Target, a type II toxin-antitoxin system RelE/ParE family toxin: MGYTTRFTPAAQREMLKIPRPDAVRILHRLTDLQKAMDAGDTSAFDIKALQGHSSRLRLRVADYRVVYTVEDGRLIVWVLAVGNRRDIYRQIP

Starting nanobody binder, numbered sequentially rather than by an antibody scheme: QLQLVESGGGLVQAGGSMRLSCAASRNDNYISMGWHRQAPGKQRELVAKISSGSTDYADSVKGRFTISRDNTKNTVYLQMNSLKVEDTAVYYCAALVRRTGRFYWGQGTQVTVSS

Folding the sequences together gives this model.
Amino acid sequence: MGYTTRFTPAAQREMLKIPRPDAVRILHRLTDLQKAMDAGDTSAFDIKALQGHSSRLRLRVADYRVVYTVEDGRLIVWVLAVGNRRDIYRQIP
Amino acid sequence: QLQLVESGGGLVQAGGSMRLSCAASRNDNYISMGWHRQAPGKQRELVAKISSGSTDYADSVKGRFTISRDNTKNTVYLQMNSLKVEDTAVYYCAALVRRTGRFYWGQGTQVTVSS
């Protein structure tokens, strides 16, 4: 029972490009987010709704931004990006 | 301001049934709505949730509890059958709102199952 996480092919490729310790940290943080969503309290997470996309949410993990949606009990990760690059939000369909 | 108002709790004998309702004060777009419960001395746990394409249940209530939603009334229901003393808890309605990305909570309703 509970939320699961899935990556789009594009997001999966981005996860493979970053240093392994960073990828592990992001995966652990997403697991913690799933548990927090099951508990109904995500206040410990840096989450914002993206302007112009009412279904898109952004989770900050250190220097990374994780753009995801919640569909059918799943967190679907669309984009993973480093730093404060404004163009990452334009890559979302 | 979004408000969630639970109703339907009370006292019931073991083996009995009870239906909880949760009415949302606004016609918002909800990613999910659901029920959590907190028994004395325990952490709050998810009981059931409903989203656009799925329902999900805690293992301890599968087959006995059913969550449903009436979108025309912005109301979610929890039908609880074959109730056990272990189901005694305060039940909270929760909603994840798409517009804000935040959870909102009701004040809770007490369910007490006597043997």
């Amino acid at each position: 029972m509970g939320y699961t996480t899935r990556f789009t092919p594009a997001a999966q490729r981005e996860m493979l490009k970053i240093p392994r310790p960073d990828a592990v940290r992001i995966l652990h943080r997403l697991t913690d987010l799933q548990k927090a969503m099951d508990a109904g309290d995500t206040s410990a997470f840096d989450i914002k709704a993206l302007q112009g996309h009412s279904s898109r949410l952004r989770l900050r993990v250190a220097d990374y931004r994780v753009v995801y949606t919640v569909e059918d009990g799943r967190l679907i990760v669309w984009v993973l990006a480093v730093g404060n690059r404004r163009d990452i939000y334009r890559q979302i369909p | 301001q979004l408000q969630l108002v639970e109703s339907g709790g009370g006292l019931v004998q073991a083996g009995g049934s009870m239906r909880l309702s949760c009415a949302a004060s606004r016609n918002d777009n909800y990613i999910s709505m659901g029920w959590h419960r907190q028994a004395p001395g325990k952490q709050r746990e998810l009981v059931a949730k409903i989203s656009s394409g799925s329902t999900d249940y805690a293992d301890s209530v599968k087959g006995r509890f059913t969550i449903s939603r009436d979108n025309t009334k912005n109301t979610v229901y929890l039908q609880m059958n074959s109730l056990k003393v272990e189901d005694t808890a305060v039940y909270y309605c929760a909603a994840l709102v798409r517009r804000t990305g935040r959870f909102y909570w009701g004040q809770g309703t007490q369910v007490t199952v006597s043997s």

All structures and binding effects here are computed predictions, not measurements.

## Mutant 1: Lys49Ile

The binder's Lys49, in CDR2, rests against target Tyr3. For predicted binding, is Lys49Ile an upgrade or a downgrade?

Result: A large downgrade. The model finds no reliable placement for the binder. A short, branched side chain probably lacks the reach or charge this site favors.

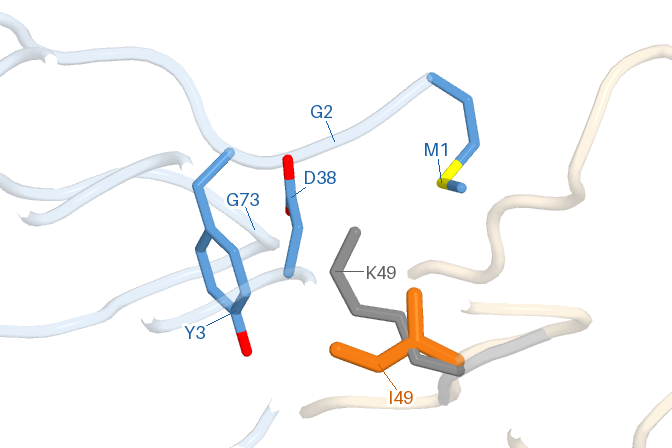
Lys49Ile overlaid on the earlier pose, with the old side chain gray, the new one orange, and target Met1, Tyr3 and Asp38 blue. Dashes in these pictures mark polar contacts in a single prediction; only those that persist from model to model count as bonds in the text.

## Mutant 2: Tyr57Trp

Tyr57, in the binder's CDR2, only grazes target Met1. Is predicted binding preserved with Tyr57Trp?

Result: No, it is reduced, and the binder's placement becomes uncertain. The larger ring may be hard to accommodate, though so faint a contact explains little.

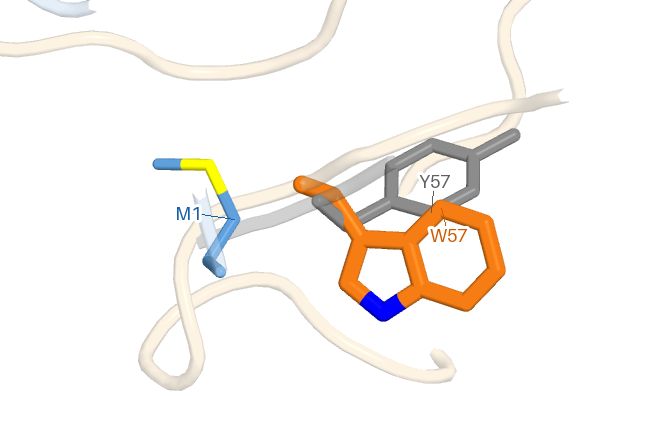
Tyr57Trp overlaid on the earlier pose, beside target Met1.

## Mutant 3: Gly53His

The binder's Gly53, also in CDR2, has little contact with target Asp72. Does Gly53His disrupt the modelled association?

Result: No, predicted association is promoted, and this becomes the running best. His53 lies against target Asp72, and binder Ser51 gains a hydrogen bond to the same residue. Fuller engagement of this aspartate is the likely benefit.

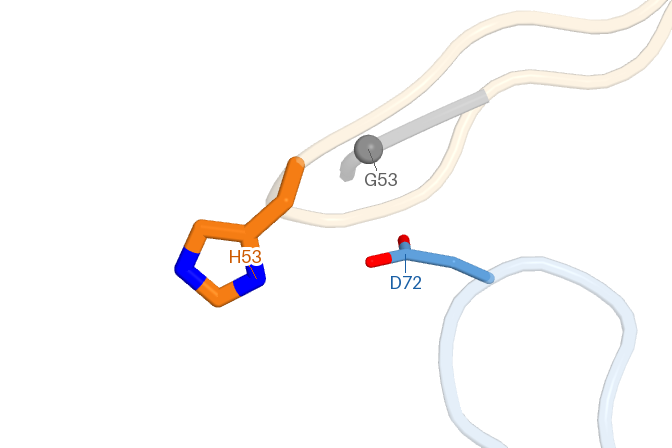
Gly53His beside target Asp72.

## Mutant 4: Lys49Arg

Binder Lys49 still leans on target Tyr3. Does Lys49Arg weaken or strengthen the binder's predicted grip?

Result: It strengthens it, and the replacement is carried forward. Arg49 keeps the Tyr3 contact and adds a salt bridge to target Asp38. Its longer side chain and broad, positive tip appear to serve both the ring and the acid.

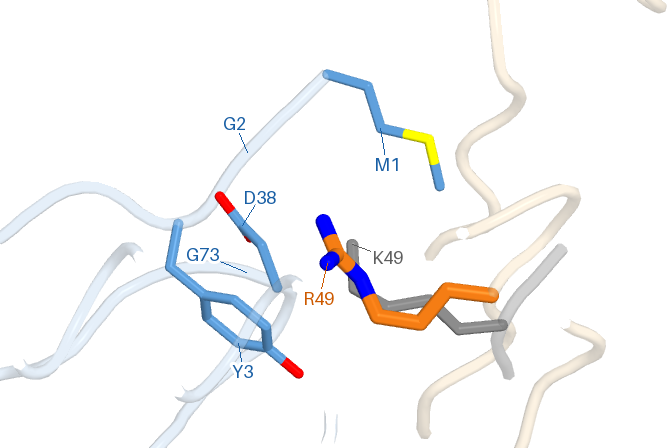
Lys49Arg with target Met1, Tyr3 and Asp38.

## Mutant 5: Ser51Phe

In CDR2, binder Ser51 hydrogen-bonds to target Asp72. In the model, does Ser51Phe tighten or loosen the complex?

Result: Neither; the modelled complex is about as tight, so Ser51 stays. Phe51 touches target Tyr3, Asp72 and Gly73, but the hydrogen bond goes, as does binder Ser54's contact with Asp72. The gains and losses plausibly cancel.

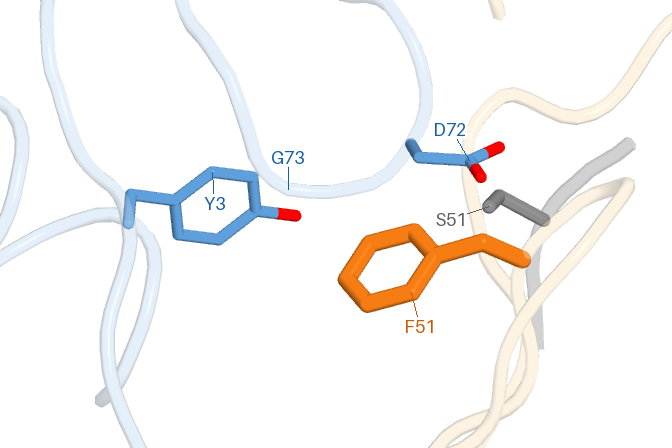
Ser51Phe with target Tyr3, Asp72 and Gly73.

## Mutant 6: Ser32Glu/His53Asn

Binder Ser32, in CDR1, brushes target Tyr3, while binder His53 now hydrogen-bonds to target Asp72 through both backbone and side chain. Does Ser32Glu/His53Asn improve predicted affinity?

Result: No, predicted affinity is steady, and the pair is not kept. Glu32 lies against Tyr3 and hydrogen-bonds to it, and binder Arg98 gains a bond to the backbone of target Ser54. Asn53 retains only the backbone bond to Asp72, a loss that may offset those gains.

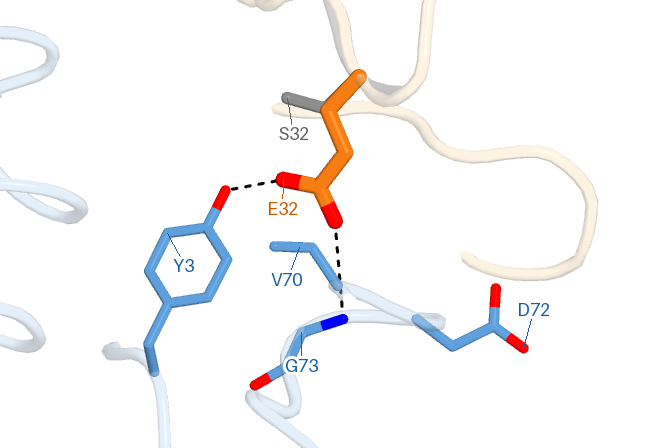
Ser32Glu with target Tyr3, Val70, Asp72 and Gly73.

## Mutant 7: Leu96Ile

Leu96, in the binder's CDR3, lightly touches target Met37. Is Leu96Ile an upgrade or a downgrade for computed binding?

Result: A large downgrade. Ile96 only skims target Tyr3 and Met37, and binder Ser51 touches target Asp72 without its hydrogen bond. Branching nearer the backbone might disturb the loop, but the contacts hardly explain so large a drop.

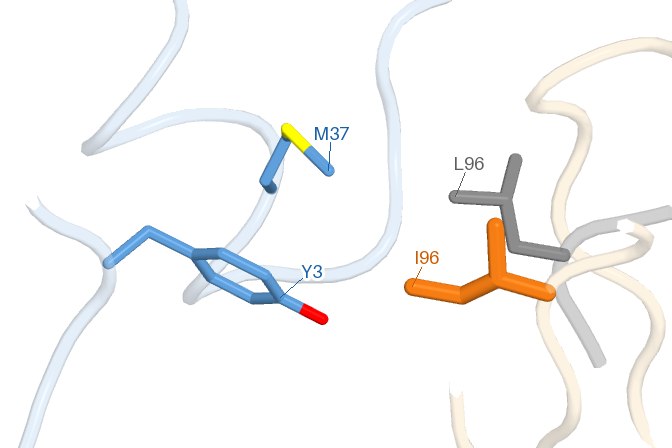
Leu96Ile with target Tyr3 and Met37.

## Mutant 8: Arg49Thr

Binder Arg49 contacts target Tyr3 and pairs with target Asp38. Is predicted binding preserved with Arg49Thr?

Result: No, it is greatly reduced, and no dependable complex emerges. Like isoleucine, threonine is short, branched and uncharged, and its hydroxyl seems to be no substitute for a long, positive side chain.

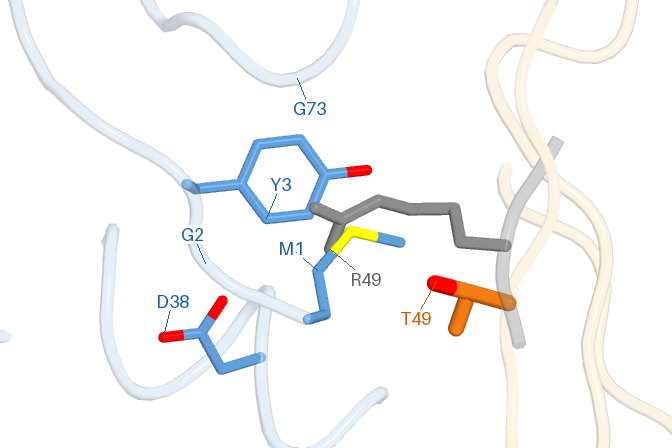
Arg49Thr with target Met1, Tyr3 and Asp38.

## Mutant 9: Ser32Glu/Phe103Trp

Binder Ser32 scarcely reaches target Tyr3, while Phe103, in CDR3, sits against target Met37, Gly40 and Thr42. Does Ser32Glu/Phe103Trp disrupt the modelled association?

Result: No, predicted association is promoted, and both replacements join the running best. Glu32 hydrogen-bonds to Tyr3 and presses on it and on target Val70, while Trp103 covers the same residues as phenylalanine. Elsewhere, binder Arg49 reaches target Met1. Binder Ser54 and Arg98 gain hydrogen bonds to target Asp72 and the target's Gly52 backbone, respectively, while binder His53 loses its backbone bond to Asp72.

The new bonds, the broader ring or both could be responsible, since neither replacement is tested alone.

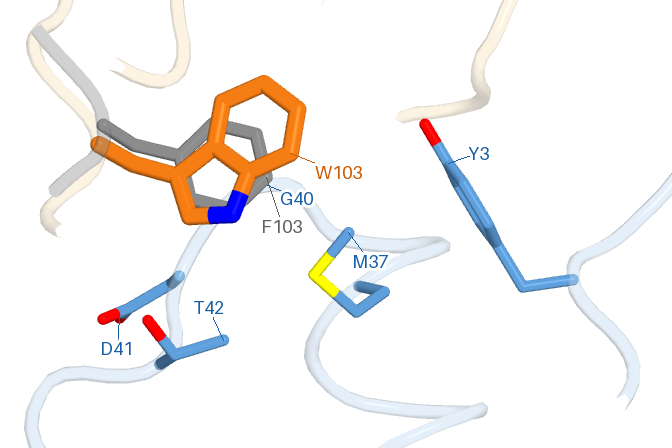
Phe103Trp with target Met37, Gly40 and Thr42.

## Mutant 10: Ile31His/Arg49Ser

Binder Ile31, in CDR1, nestles against target Ser55, Leu57 and Val70, and binder Arg49 against target Met1 and Tyr3. Does Ile31His/Arg49Ser weaken or strengthen the predicted grip?

Result: It weakens it sharply, leaving the binder without a trustworthy position. Earlier replacements at position 49 make the loss of arginine a likely cause, but His31 may contribute.

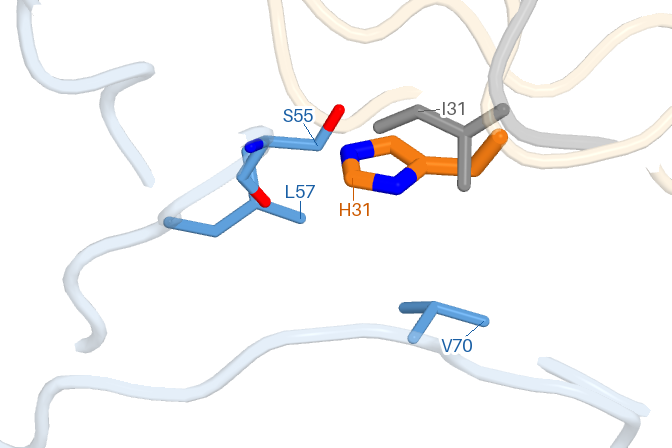
Ile31His overlaid on the earlier pose, with target Ser55, Leu57 and Val70.

## Mutant 11: His53Gly

In the running best, binder His53 now makes only glancing contact with target Asp72. Does His53Gly tighten or loosen the modelled complex?

Result: Neither; it is essentially unchanged, and His53 stays. Glycine's contact with Asp72 is similarly faint. The histidine that helped earlier seems dispensable here, perhaps because neighboring binder serines hold the aspartate.

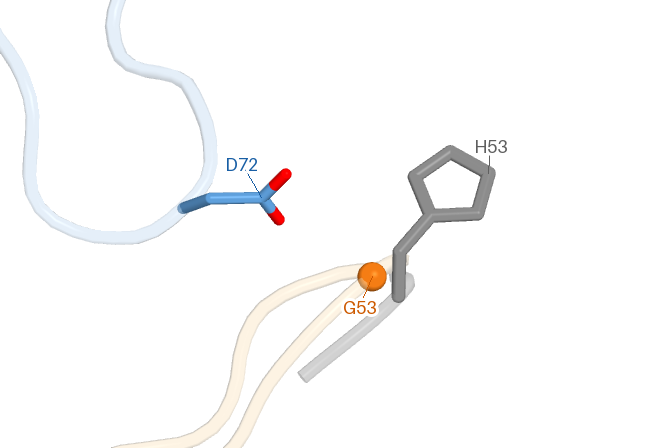
His53Gly beside target Asp72.

## Mutant 12: Ile31His/Glu32Met

Binder Ile31 meets target Ser55, Leu57 and Val70, while its neighbor Glu32 hydrogen-bonds to target Tyr3 and touches both Tyr3 and Val70. Does Ile31His/Glu32Met improve predicted affinity?

Result: No, predicted affinity drops. His31 keeps isoleucine's partners, but Met32 hardly touches Tyr3, and binder Arg98 loses its bonds to the backbone of target Gly52 and Ser54. Binder Arg49 and His53 gain hydrogen bonds, apparently too little to compensate. Losing the bond to Tyr3 may matter, as may putting a polar ring on a largely hydrophobic patch.

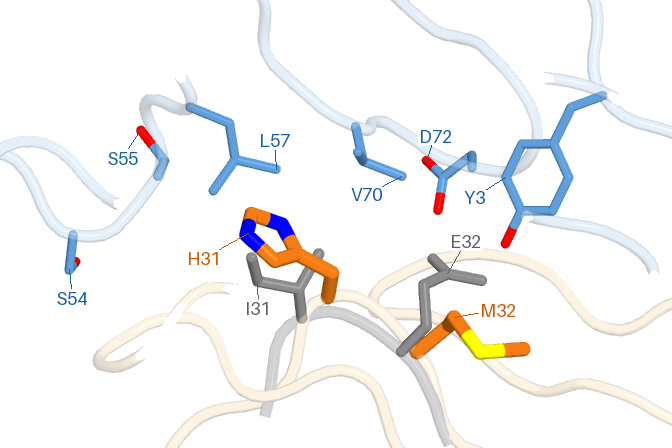
Ile31His/Glu32Met with target Tyr3, Ser55, Leu57 and Val70.

## Mutant 13: Arg49Asp

Binder Arg49 lies against target Met1 and Tyr3. For predicted binding, is Arg49Asp an upgrade or a downgrade?

Result: A large downgrade, with no convincing bound arrangement. Aspartate shortens the side chain and reverses its charge, so it probably loses packing and may repel target Asp38.

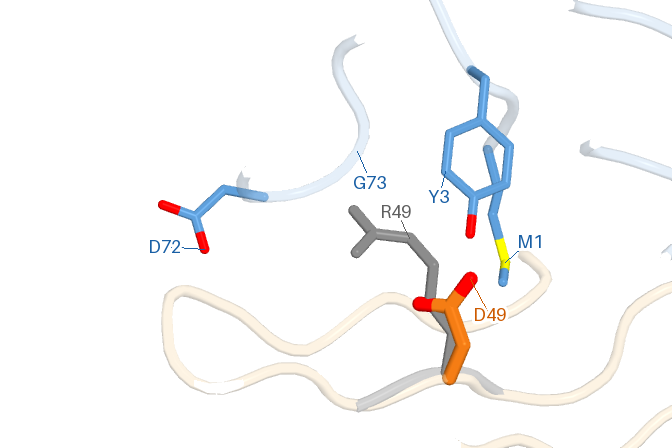
Arg49Asp overlaid on the earlier pose, with target Met1, Tyr3, Asp72 and Gly73.

## Mutant 14: Arg49Trp

The running best retains Arg49 and its contacts with target Met1 and Tyr3. Is computed binding preserved with Arg49Trp?

Result: No, it is greatly reduced, and the model cannot place the binder reliably. Size alone appears insufficient: a rigid, uncharged ring lacks the flexibility and positive tip of arginine or lysine.

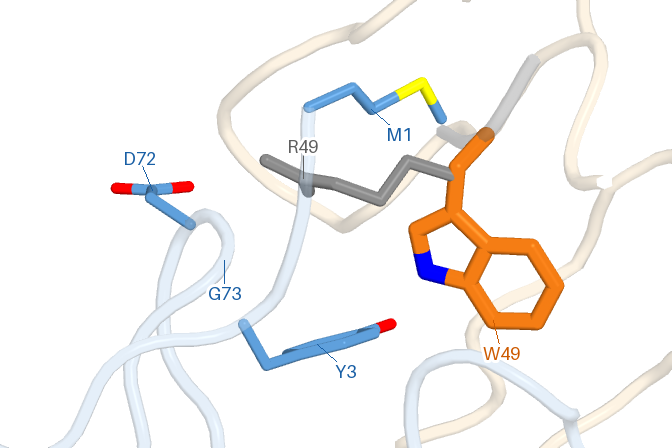
Arg49Trp overlaid on the earlier pose, with target Met1, Tyr3, Asp72 and Gly73.

## Mutant 15: Ile31Tyr

Binder Ile31 occupies the patch formed by target Ser55, Leu57 and Val70. Does Ile31Tyr disrupt the modelled association?

Result: No, predicted association is promoted, giving a new running best. Tyr31 keeps those contacts and adds a hydrogen bond to the Ser55 backbone. Its ring likely suits the hydrophobic side chains while its hydroxyl serves the polar edge.

Elsewhere, binder Arg49 trades its contact with target Met1 for a renewed salt bridge to target Asp38, and binder Glu32 leaves Val70. Around target Asp72, binder Ser51 gains packing and Ser52 a backbone hydrogen bond, while binder Ser54 loses its bond.

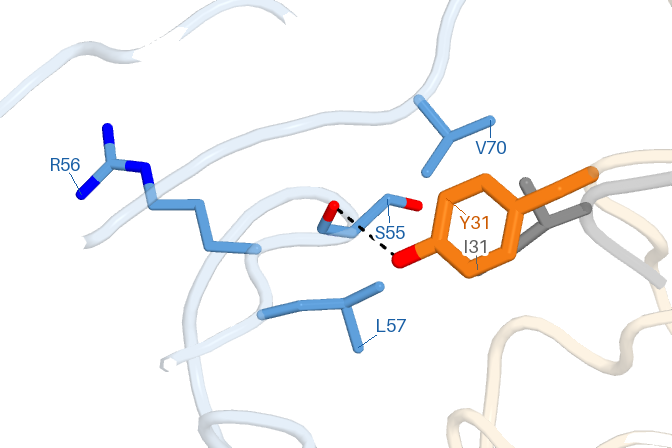
Ile31Tyr with target Ser55, Arg56, Leu57 and Val70.

## Mutant 16: Ser52Gly/Arg99Pro

Binder Ser52, in CDR2, hydrogen-bonds through its backbone to target Asp72, and Arg99, in CDR3, grazes target Ala49. Does Ser52Gly/Arg99Pro weaken or strengthen the predicted grip?

Result: It weakens it, so neither replacement is kept. Gly52 and Pro99 only brush those partners. Binder Ser51 and His53 lose hydrogen bonds to Asp72, and binder Arg98 loses packing against target Ser55, although new contacts form with target Gly2 and Gly73. Glycine frees a backbone and proline constrains it, so either might reshape its loop.

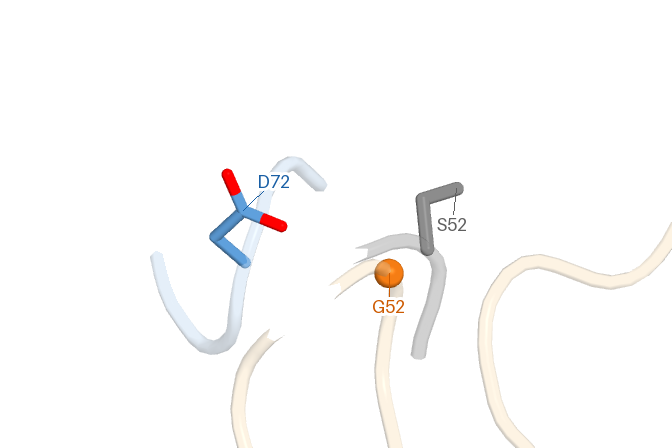
Ser52Gly beside target Asp72.

## What this target wants

The overall best design carries Ile31Tyr/Ser32Glu/Lys49Arg/Gly53His/Phe103Trp. It is predicted to bind far better than the start, through a confidently modelled interface.

Its sequence: QLQLVESGGGLVQAGGSMRLSCAASRNDNYYEMGWHRQAPGKQRELVARISSHSTDYADSVKGRFTISRDNTKNTVYLQMNSLKVEDTAVYYCAALVRRTGRWYWGQGTQVTVSS

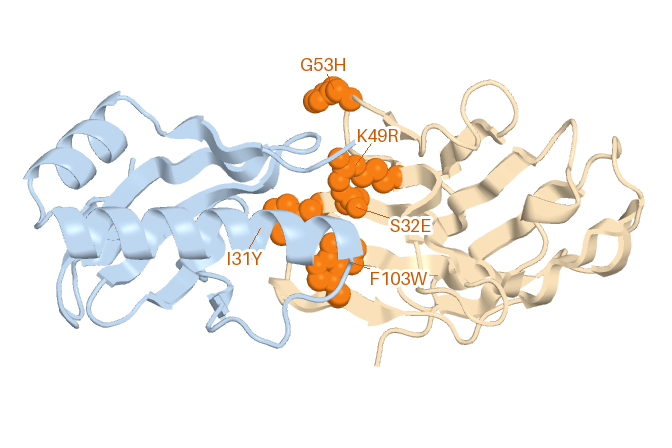
The whole final complex, with the target pale blue, the binder pale orange and side chains that differ from the start as orange spheres.

The predictions most clearly favor a long, positive side chain at binder position 49, preferably arginine, spanning target Tyr3 and Asp38. At position 31 they favor tyrosine, which covers target Leu57 and Val70 and bonds to the target's Ser55 backbone. Binder Glu32 and Trp103 are favored together, offering a hydrogen bond to target Tyr3 and an aromatic face to target Met37, Gly40 and Thr42.

Target Asp72 appears well served by hydrogen-bond donors across binder positions 51 to 54, though the value of His53 depends on its surroundings. The binder's framework residues His36, Leu46 and Trp105 meet target Ala39, Met1 and Gly40, respectively, but alternatives there are untested.

The predictions argue most strongly against short, acidic or bulky aromatic residues at binder position 49, and against isoleucine in place of Leu96. They also disfavor Tyr57Trp and the pairs Ile31His/Glu32Met and Ser52Gly/Arg99Pro. Even a residue that hardly touches the target can be costly to replace.